# Single edits to a minibinder against a Sulfolobaceae thioesterase domain-containing protein

The target is a thioesterase domain-containing protein from Sulfolobaceae, or possibly one domain of it.

Target sequence: MSVTQQDLITYIESHPMSKLLELKVEEITEDRVVVKFPFKELISIPGDMVHGGISMYVLDTVCWSVARLVSDTQVLTLELKFSFLEPLKGKEFRVIGKILKKGKRTIFAEGEIYNDKGKLCVKALGTFMKVN

Starting binder sequence: MKELIEQIKATIAMEGVPVDDFKFAVLLTFHNASQEAFEKLREKFDALEDVVVDYFLPIGERGADEKDAEEFRKNARKAMRELLEAAEKEEANH

Co-folded model of the target and the binder:
């Protein structure tokens, strides 16, 4: 059962954690989901960087969303791998999820977080299983 | 295609590692393949995909045991060797 772009916006923005983060959808296309969230002291660790767990939450949300967008059925996460490449610092962050490949029973997506200077700070590789 | 071939060979050669490390290497084969290679070798990737999904299903129901892990290693290596053969044939024809 397919989902609409509005269904995904609701999924992304309505969760209490997303409201706390002020996570907002910037763009949804046929194979891509882009969201933004601001820096907040509540989500930081010493050194004014975003807590890694917050990065993992937003990357999971965006990768799952883009996988769900291109699937005719519900999807379940098989695996997410995170690479923390640079400290995530700045005033606002951009999270991009996009499809890598669509298999018969799986969907492969990637997610990226960029700081407000355009630098890639966190990368995720996601594998999702289509369920009946 | 040459980079994919080398990656597949390296994954098949993994010995004495935890099954989850081996599973991750298998999944990296999907992630790192170019879209062109993936489509050209779709049938073999589908077979490998089945091995991965079939291993995951018992985890969701009852958890996986050592028998499940050993069967996954065997089936994934077989599917990876068939993928390797197809990739090598495609490279030779290109």
């Amino acid at each position: 059962m397919s989902v609409t772009q509005q269904d995904l916006i609701t999924y992304i923005e309505s969760h209490p954690m997303s409201k706390l983060l002020e996570l907002k959808v910037e763009e949804i296309t046929e194979d891509r989901v882009v969201v933004k969230f601001p820096f907040k002291e509540l989500i930081s660790i010493p050194g004014d960087m975003v807590h890694g767990g917050i990065s993992m939450y937003v990357l999971d949300t965006v990768c799952w969303s883009v996988a769900r967008l291109v699937s005719d059925t519900q999807v379940l996460t098989l695996e997410l791998k995170f690479s923390f490449l640079e400290p995530l610092k700045g005033k606002e962050f951009r999270v991009i999820g996009k499809i890598l490949k669509k298999g018969k029973r799986t969907i492969f997506a990637e997610g990226e977080i960029y700081n407000d200077k355009g630098k890639l700070c966190v990368k995720a590789l996601g594998t999702f299983m289509k369920v009946n | 295609m040459k980079e994919l071939i080398e990656q597949i060979k390296a994954t098949i050669a993994m010995e004495g590692v935890p099954v989850d490390d081996f599973k991750f290497a298998v999944l990296l084969t999907f992630h790192n393949a170019s879209q062109e290679a993936f489509e050209k070798l779709r049938e073999k990737f589908d077979a490998l995909e089945d091995v991965v999904v079939d291993y995951f299903l018992p985890i969701g129901e009852r958890g996986a045991d050592e028998k499940d892990a050993e069967e996954f290693r065997k089936n994934a290596r077989k599917a990876m060797r068939e993928l390797l053969e197809a990739a090598e044939k495609e490279e030779a024809n290109h």

All structures and outcomes described here are predictions from a structural model, unverified by experiment.

Step 1. Phe38Leu, in the binder's third helix, ranks worse than the starting design, which remains the incumbent. An aromatic ring gives way to a smaller aliphatic group, but neither design is placed reliably on the target, so contacts cannot explain the result.

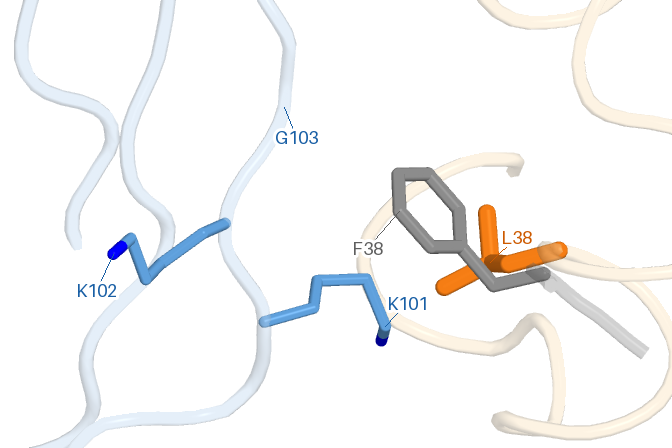
The Phe38Leu edit, with the old side chain in gray, the new one in orange and target Lys101, Lys102 and Gly103 in blue. Dashes in these pictures mark polar contacts in a single prediction; the description keeps to bonds found in a majority of the models.

Step 2. Ala33Glu, in the loop between the binder's second and third helices, is predicted to be damaging. The edit adds length and negative charge, and the binding mode stays too uncertain to interpret.

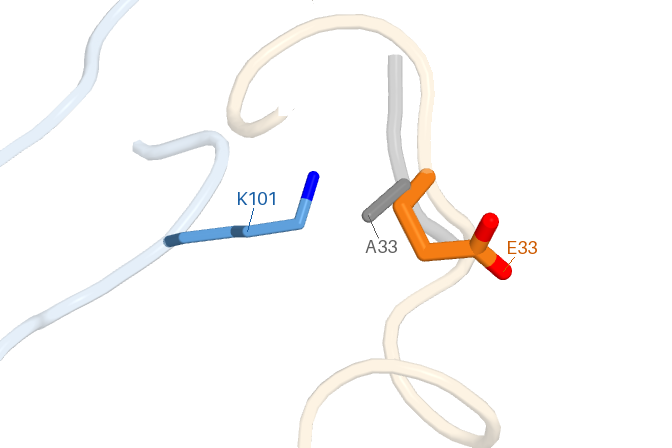
The Ala33Glu edit, shown with target Lys101.

Step 3. His31Trp, in the binder's second helix, gives a predicted loss. The model finds no dependable arrangement of the complex with either ring, leaving the cause open.

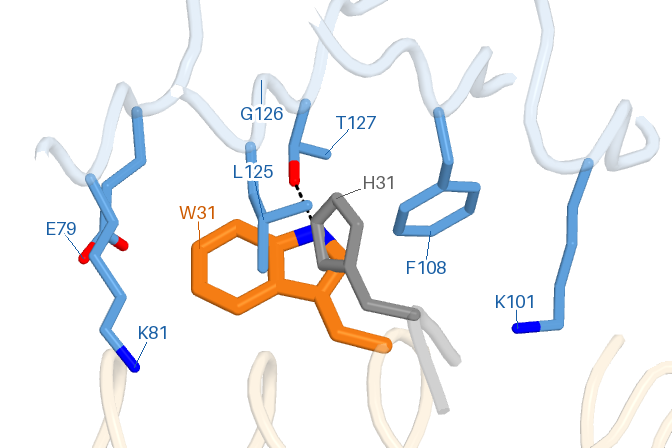
The His31Trp edit, with target residues including Lys101, Phe108, Leu125 and Thr127.

Step 4. Phe24Asp, in the second helix, produces a large predicted gain and is carried forward. The binder now adopts a well-defined position, with its Asp24 resting against target Lys81 and forming a salt bridge to it. A carboxylate probably suits this charged strand surface better than a hydrophobic ring does, despite the like charge of target Glu79 nearby.

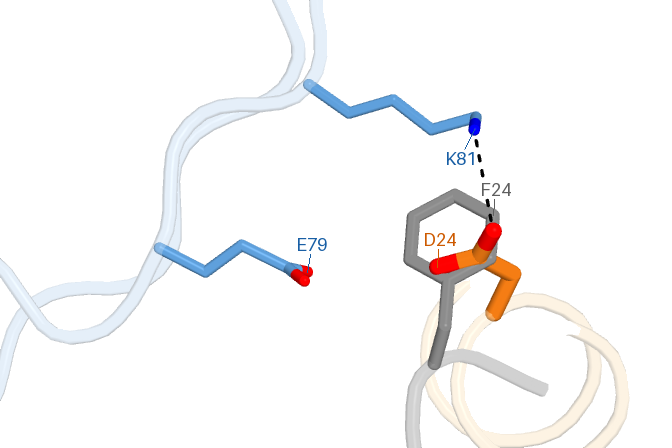
The Phe24Asp edit beside target Glu79 and Lys81.

Step 5. With Phe56Arg, in the third helix, predicted binding is reduced. The phenylalanine lies against target Leu78 and Glu79, whereas arginine finds no lasting partner, even with that acid available. Binder Asp24 also loses its salt bridge to target Lys81. These losses apparently outweigh new contacts elsewhere with target Lys101 and Met129.

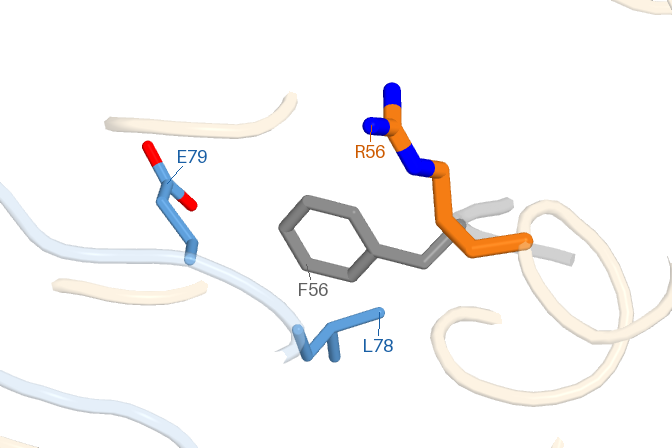
The Phe56Arg edit, shown with target Leu78 and Glu79.

Step 6. Phe56Tyr is predicted to be tolerated, ranking about level with the incumbent, which is retained. Tyrosine preserves the packing against target Leu78 and Glu79 and adds a hydrogen bond to the latter. Together with step 5, this suggests that the ring does the useful work and the hydroxyl adds little.

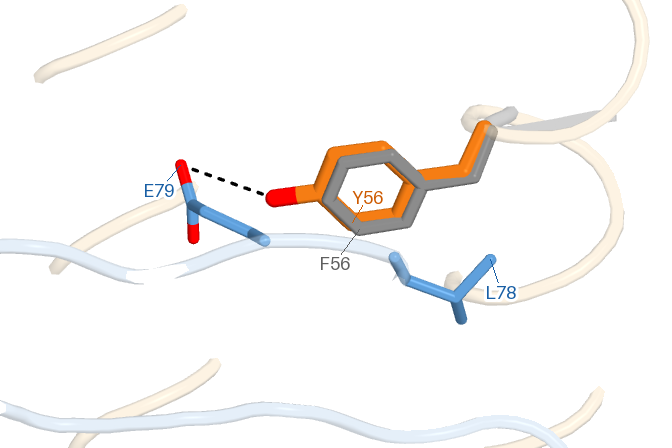
The Phe56Tyr edit, shown with target Leu78 and Glu79.

Step 7. Ala33His, in the binder loop, weakens the modelled interaction. Alanine makes a backbone hydrogen bond to target Lys101, while histidine only grazes that residue. The bulky ring may keep the loop from approaching closely enough to bond.

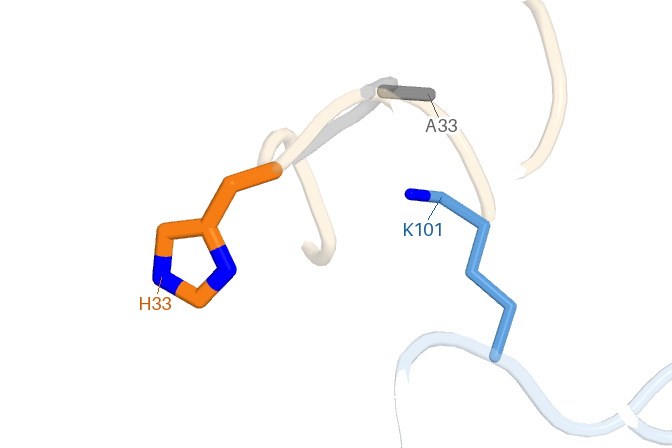
The Ala33His edit near target Lys101, with the old binder superimposed on the new pose.

Step 8. Ala33Val is predicted to be advantageous and joins Asp24 in the incumbent. Valine keeps the backbone hydrogen bond to target Lys101 and also packs against that lysine, although binder Asp54 loses a salt bridge to target Arg105. A compact hydrophobic group plausibly fits the lysine's hydrocarbon stem better than the larger, polar histidine or glutamate.

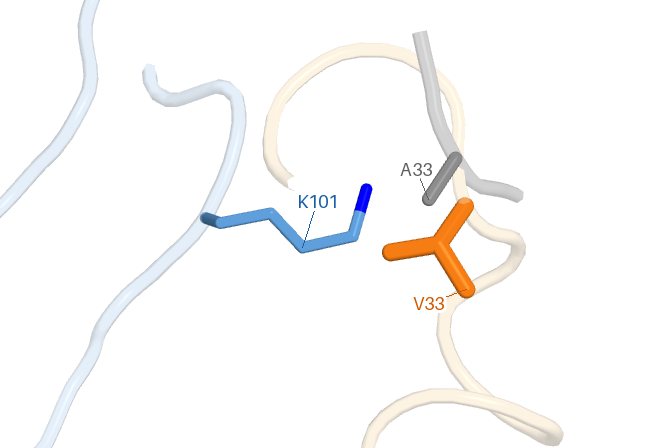
The Ala33Val edit beside target Lys101.

Step 9. Lys23Arg, in the second helix, ranks worse than the incumbent. Lysine lies against target Glu79 and forms a salt bridge with it; arginine has the same charge but holds no persistent target contact. Binder Asp24 and Asp46 lose packing on target Lys81 and Lys104, respectively, while binder Leu27 reaches target Glu79 and binder Asp54 regains its bridge. Side-chain shape seems to matter here as well as charge.

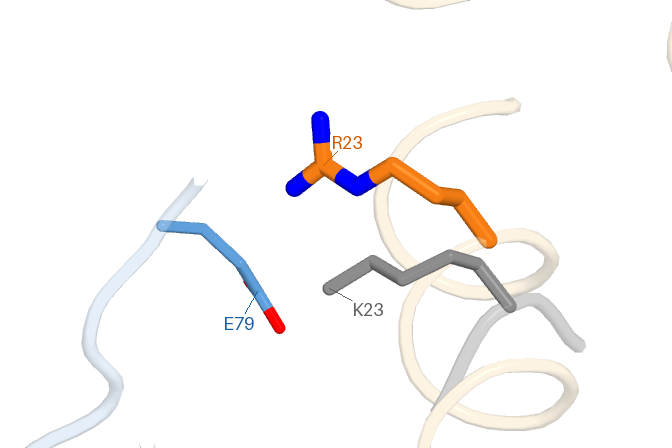
The Lys23Arg edit, shown with target Glu79.

Step 10. Phe38Gln causes a large predicted loss. The ring covers target Lys101 and Lys102, whereas glutamine packs only against the first and hydrogen-bonds to the backbone of the second. Binder Arg42 loses its own bond to that backbone, and binder Lys23 and Asp24 lose packing. Since leucine also ranks worse, albeit in a design of uncertain pose, a broad aromatic face probably suits these two lysine stems best.

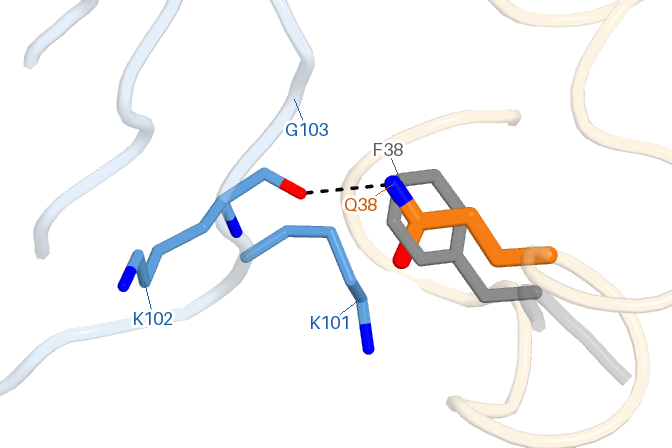
The Phe38Gln edit, with target Lys101, Lys102 and Gly103.

Step 11. Asp50Glu, in the third helix, leaves predicted binding essentially unchanged and is not adopted. Aspartate forms salt bridges with target Lys104 and Arg105. Glutamate keeps only the latter, and binder Val53 no longer packs against that arginine. The level outcome despite these losses suggests that one bridge from this position may suffice.

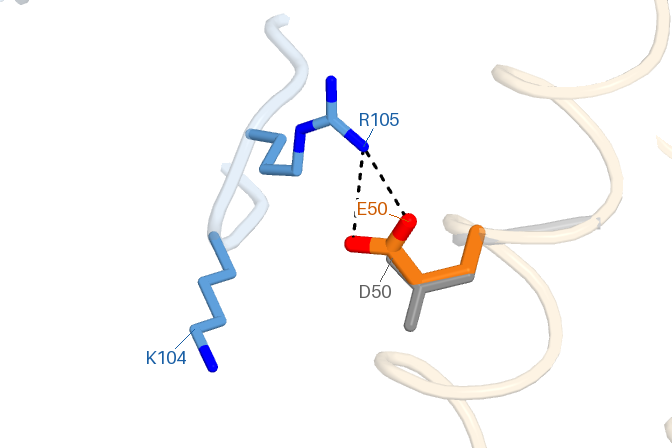
The Asp50Glu edit beside target Lys104 and Arg105.

Step 12. Glu49Pro, in the third helix, is predicted to be severely damaging. Glutamate nestles against the target from Gly103 to Thr106, hydrogen-bonding to the backbone of Lys104, Arg105 and Thr106 and to the Thr106 side chain. With proline, the binder can no longer be placed reliably. Proline lacks the carboxylate and tends to disrupt helices, and either property could be responsible.

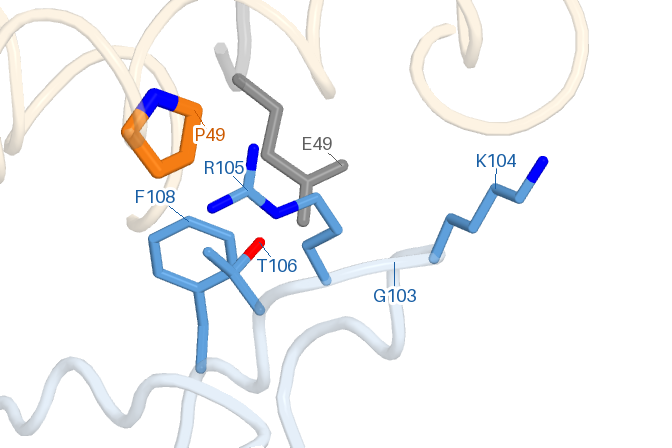
The Glu49Pro edit, with target Gly103 through Thr106 and Phe108.

Step 13. Lys23His makes the modelled interaction much weaker. Histidine, shorter than lysine and usually neutral, retains neither the salt bridge nor the packing with target Glu79, and binder Asp46 loses its packing on target Lys104. Bonds gained elsewhere, to target Thr127 and Arg105, do not appear to compensate.

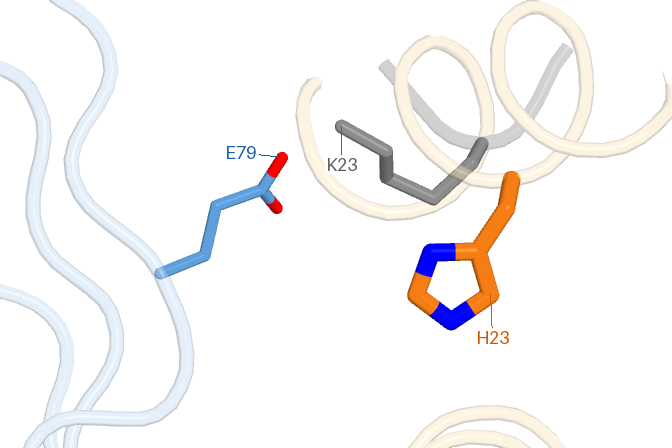
The Lys23His edit, shown with target Glu79.

Step 14. Phe30Met, in the second helix, ranks far worse. Both side chains pack against target Phe108, and the variant even gains polar contacts, including backbone hydrogen bonds from binder Met30 and His31 to target Lys101. The contacts therefore do not explain the outcome, though a rigid ring may fit target Phe108 better than a flexible chain.

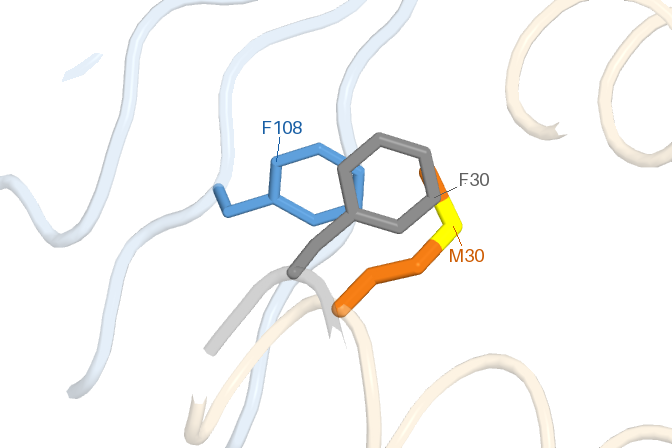
The Phe30Met edit beside target Phe108.

Step 15. With Glu49Asp, predicted binding is improved, and the edit is carried forward with Asp24 and Val33. Aspartate gives up contact with target Gly103 but preserves the hydrogen bonds to target Lys104, Arg105 and Thr106. New packing appears between binder Leu27, Asp50 and Val53 and target Phe108, Lys104 and Met129, respectively. The shorter side chain may draw the helices closer while holding the same anchor.

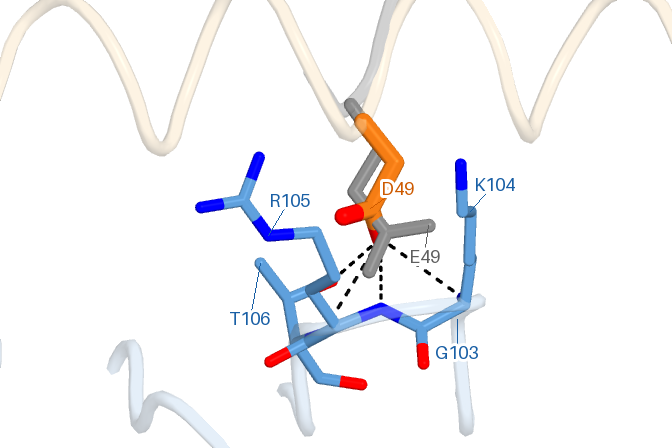
The Glu49Asp edit, with target Gly103, Lys104, Arg105 and Thr106.

Step 16. Lys23Gly brings a predicted loss. Removing the side chain removes the salt bridge to target Glu79, and the surrounding contacts shift. Binder Leu27 moves from target Phe108 to Leu78 and Glu79, binder Phe56 loses its packing on target Glu79, and binder His31 trades packing on target Leu100 for a backbone hydrogen bond to target Lys101. Loss of the bridge, shared with the arginine and histidine variants, is the likeliest common cause.

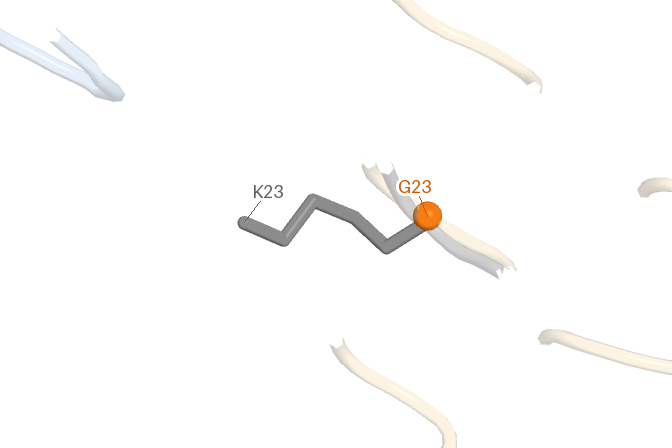
The Lys23Gly edit, with the old binder superimposed on the new pose and no target residue near enough to draw.

Step 17. Asp50Tyr is predicted to be damaging. Tyrosine lies against target Lys104 and Arg105 but cannot form the salt bridges that aspartate makes to both. Given that glutamate is tolerated, negative charge seems more useful than bulk opposite this basic loop.

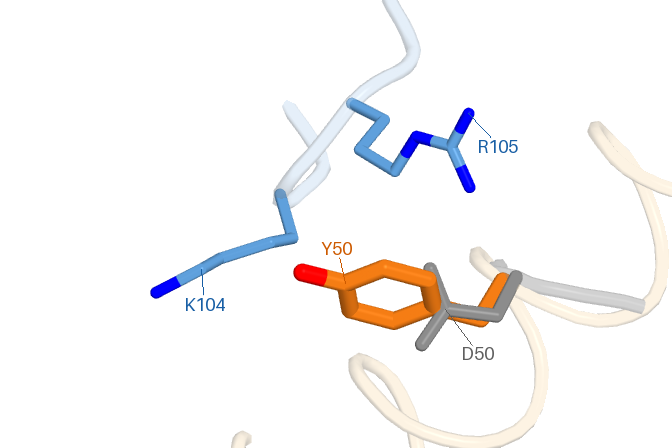
The Asp50Tyr edit beside target Lys104 and Arg105.

The best design overall is that of step 15, combining Phe24Asp, Ala33Val and Glu49Asp. It ranks far better than the starting design, and its interface is predicted with confidence.

Final binder sequence: MKELIEQIKATIAMEGVPVDDFKDAVLLTFHNVSQEAFEKLREKFDALDDVVVDYFLPIGERGADEKDAEEFRKNARKAMRELLEAAEKEEANH

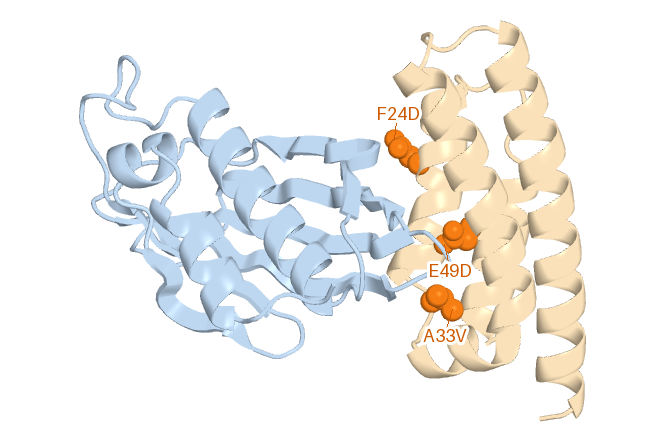
The whole final complex, with the target in pale blue, the binder in pale orange and the side chains that differ from the start as orange spheres.

Against this target, the predictions favor acidic side chains on the binder's third helix, facing the basic loop at target Lys104 and Arg105. Binder position 49 does best with a short carboxylate that hydrogen-bonds to the target backbone, while position 50 accepts either acid, and binder Asp54 adds a further salt bridge. On the second helix, the favored pair is Lys23 and Asp24, complementing target Glu79 and Lys81.

For packing, the predictions favor aromatic rings at three binder positions: Phe30 against target Phe108, Phe38 across target Lys101 and Lys102, and phenylalanine or tyrosine at 56 against target Leu78 and Glu79. The binder loop does best with a compact valine at 33 that preserves its backbone bond to target Lys101. Binder Leu27, His31, Val53 and Leu57 together cover the hydrophobic target residues Leu100, Phe108, Leu125 and Met129, although their individual contributions are not established. The predictions disfavor proline at binder position 49, tyrosine at 50, large polar groups at 33, non-aromatic substitutes for the three rings, and every tested replacement of Lys23, even one that keeps its charge.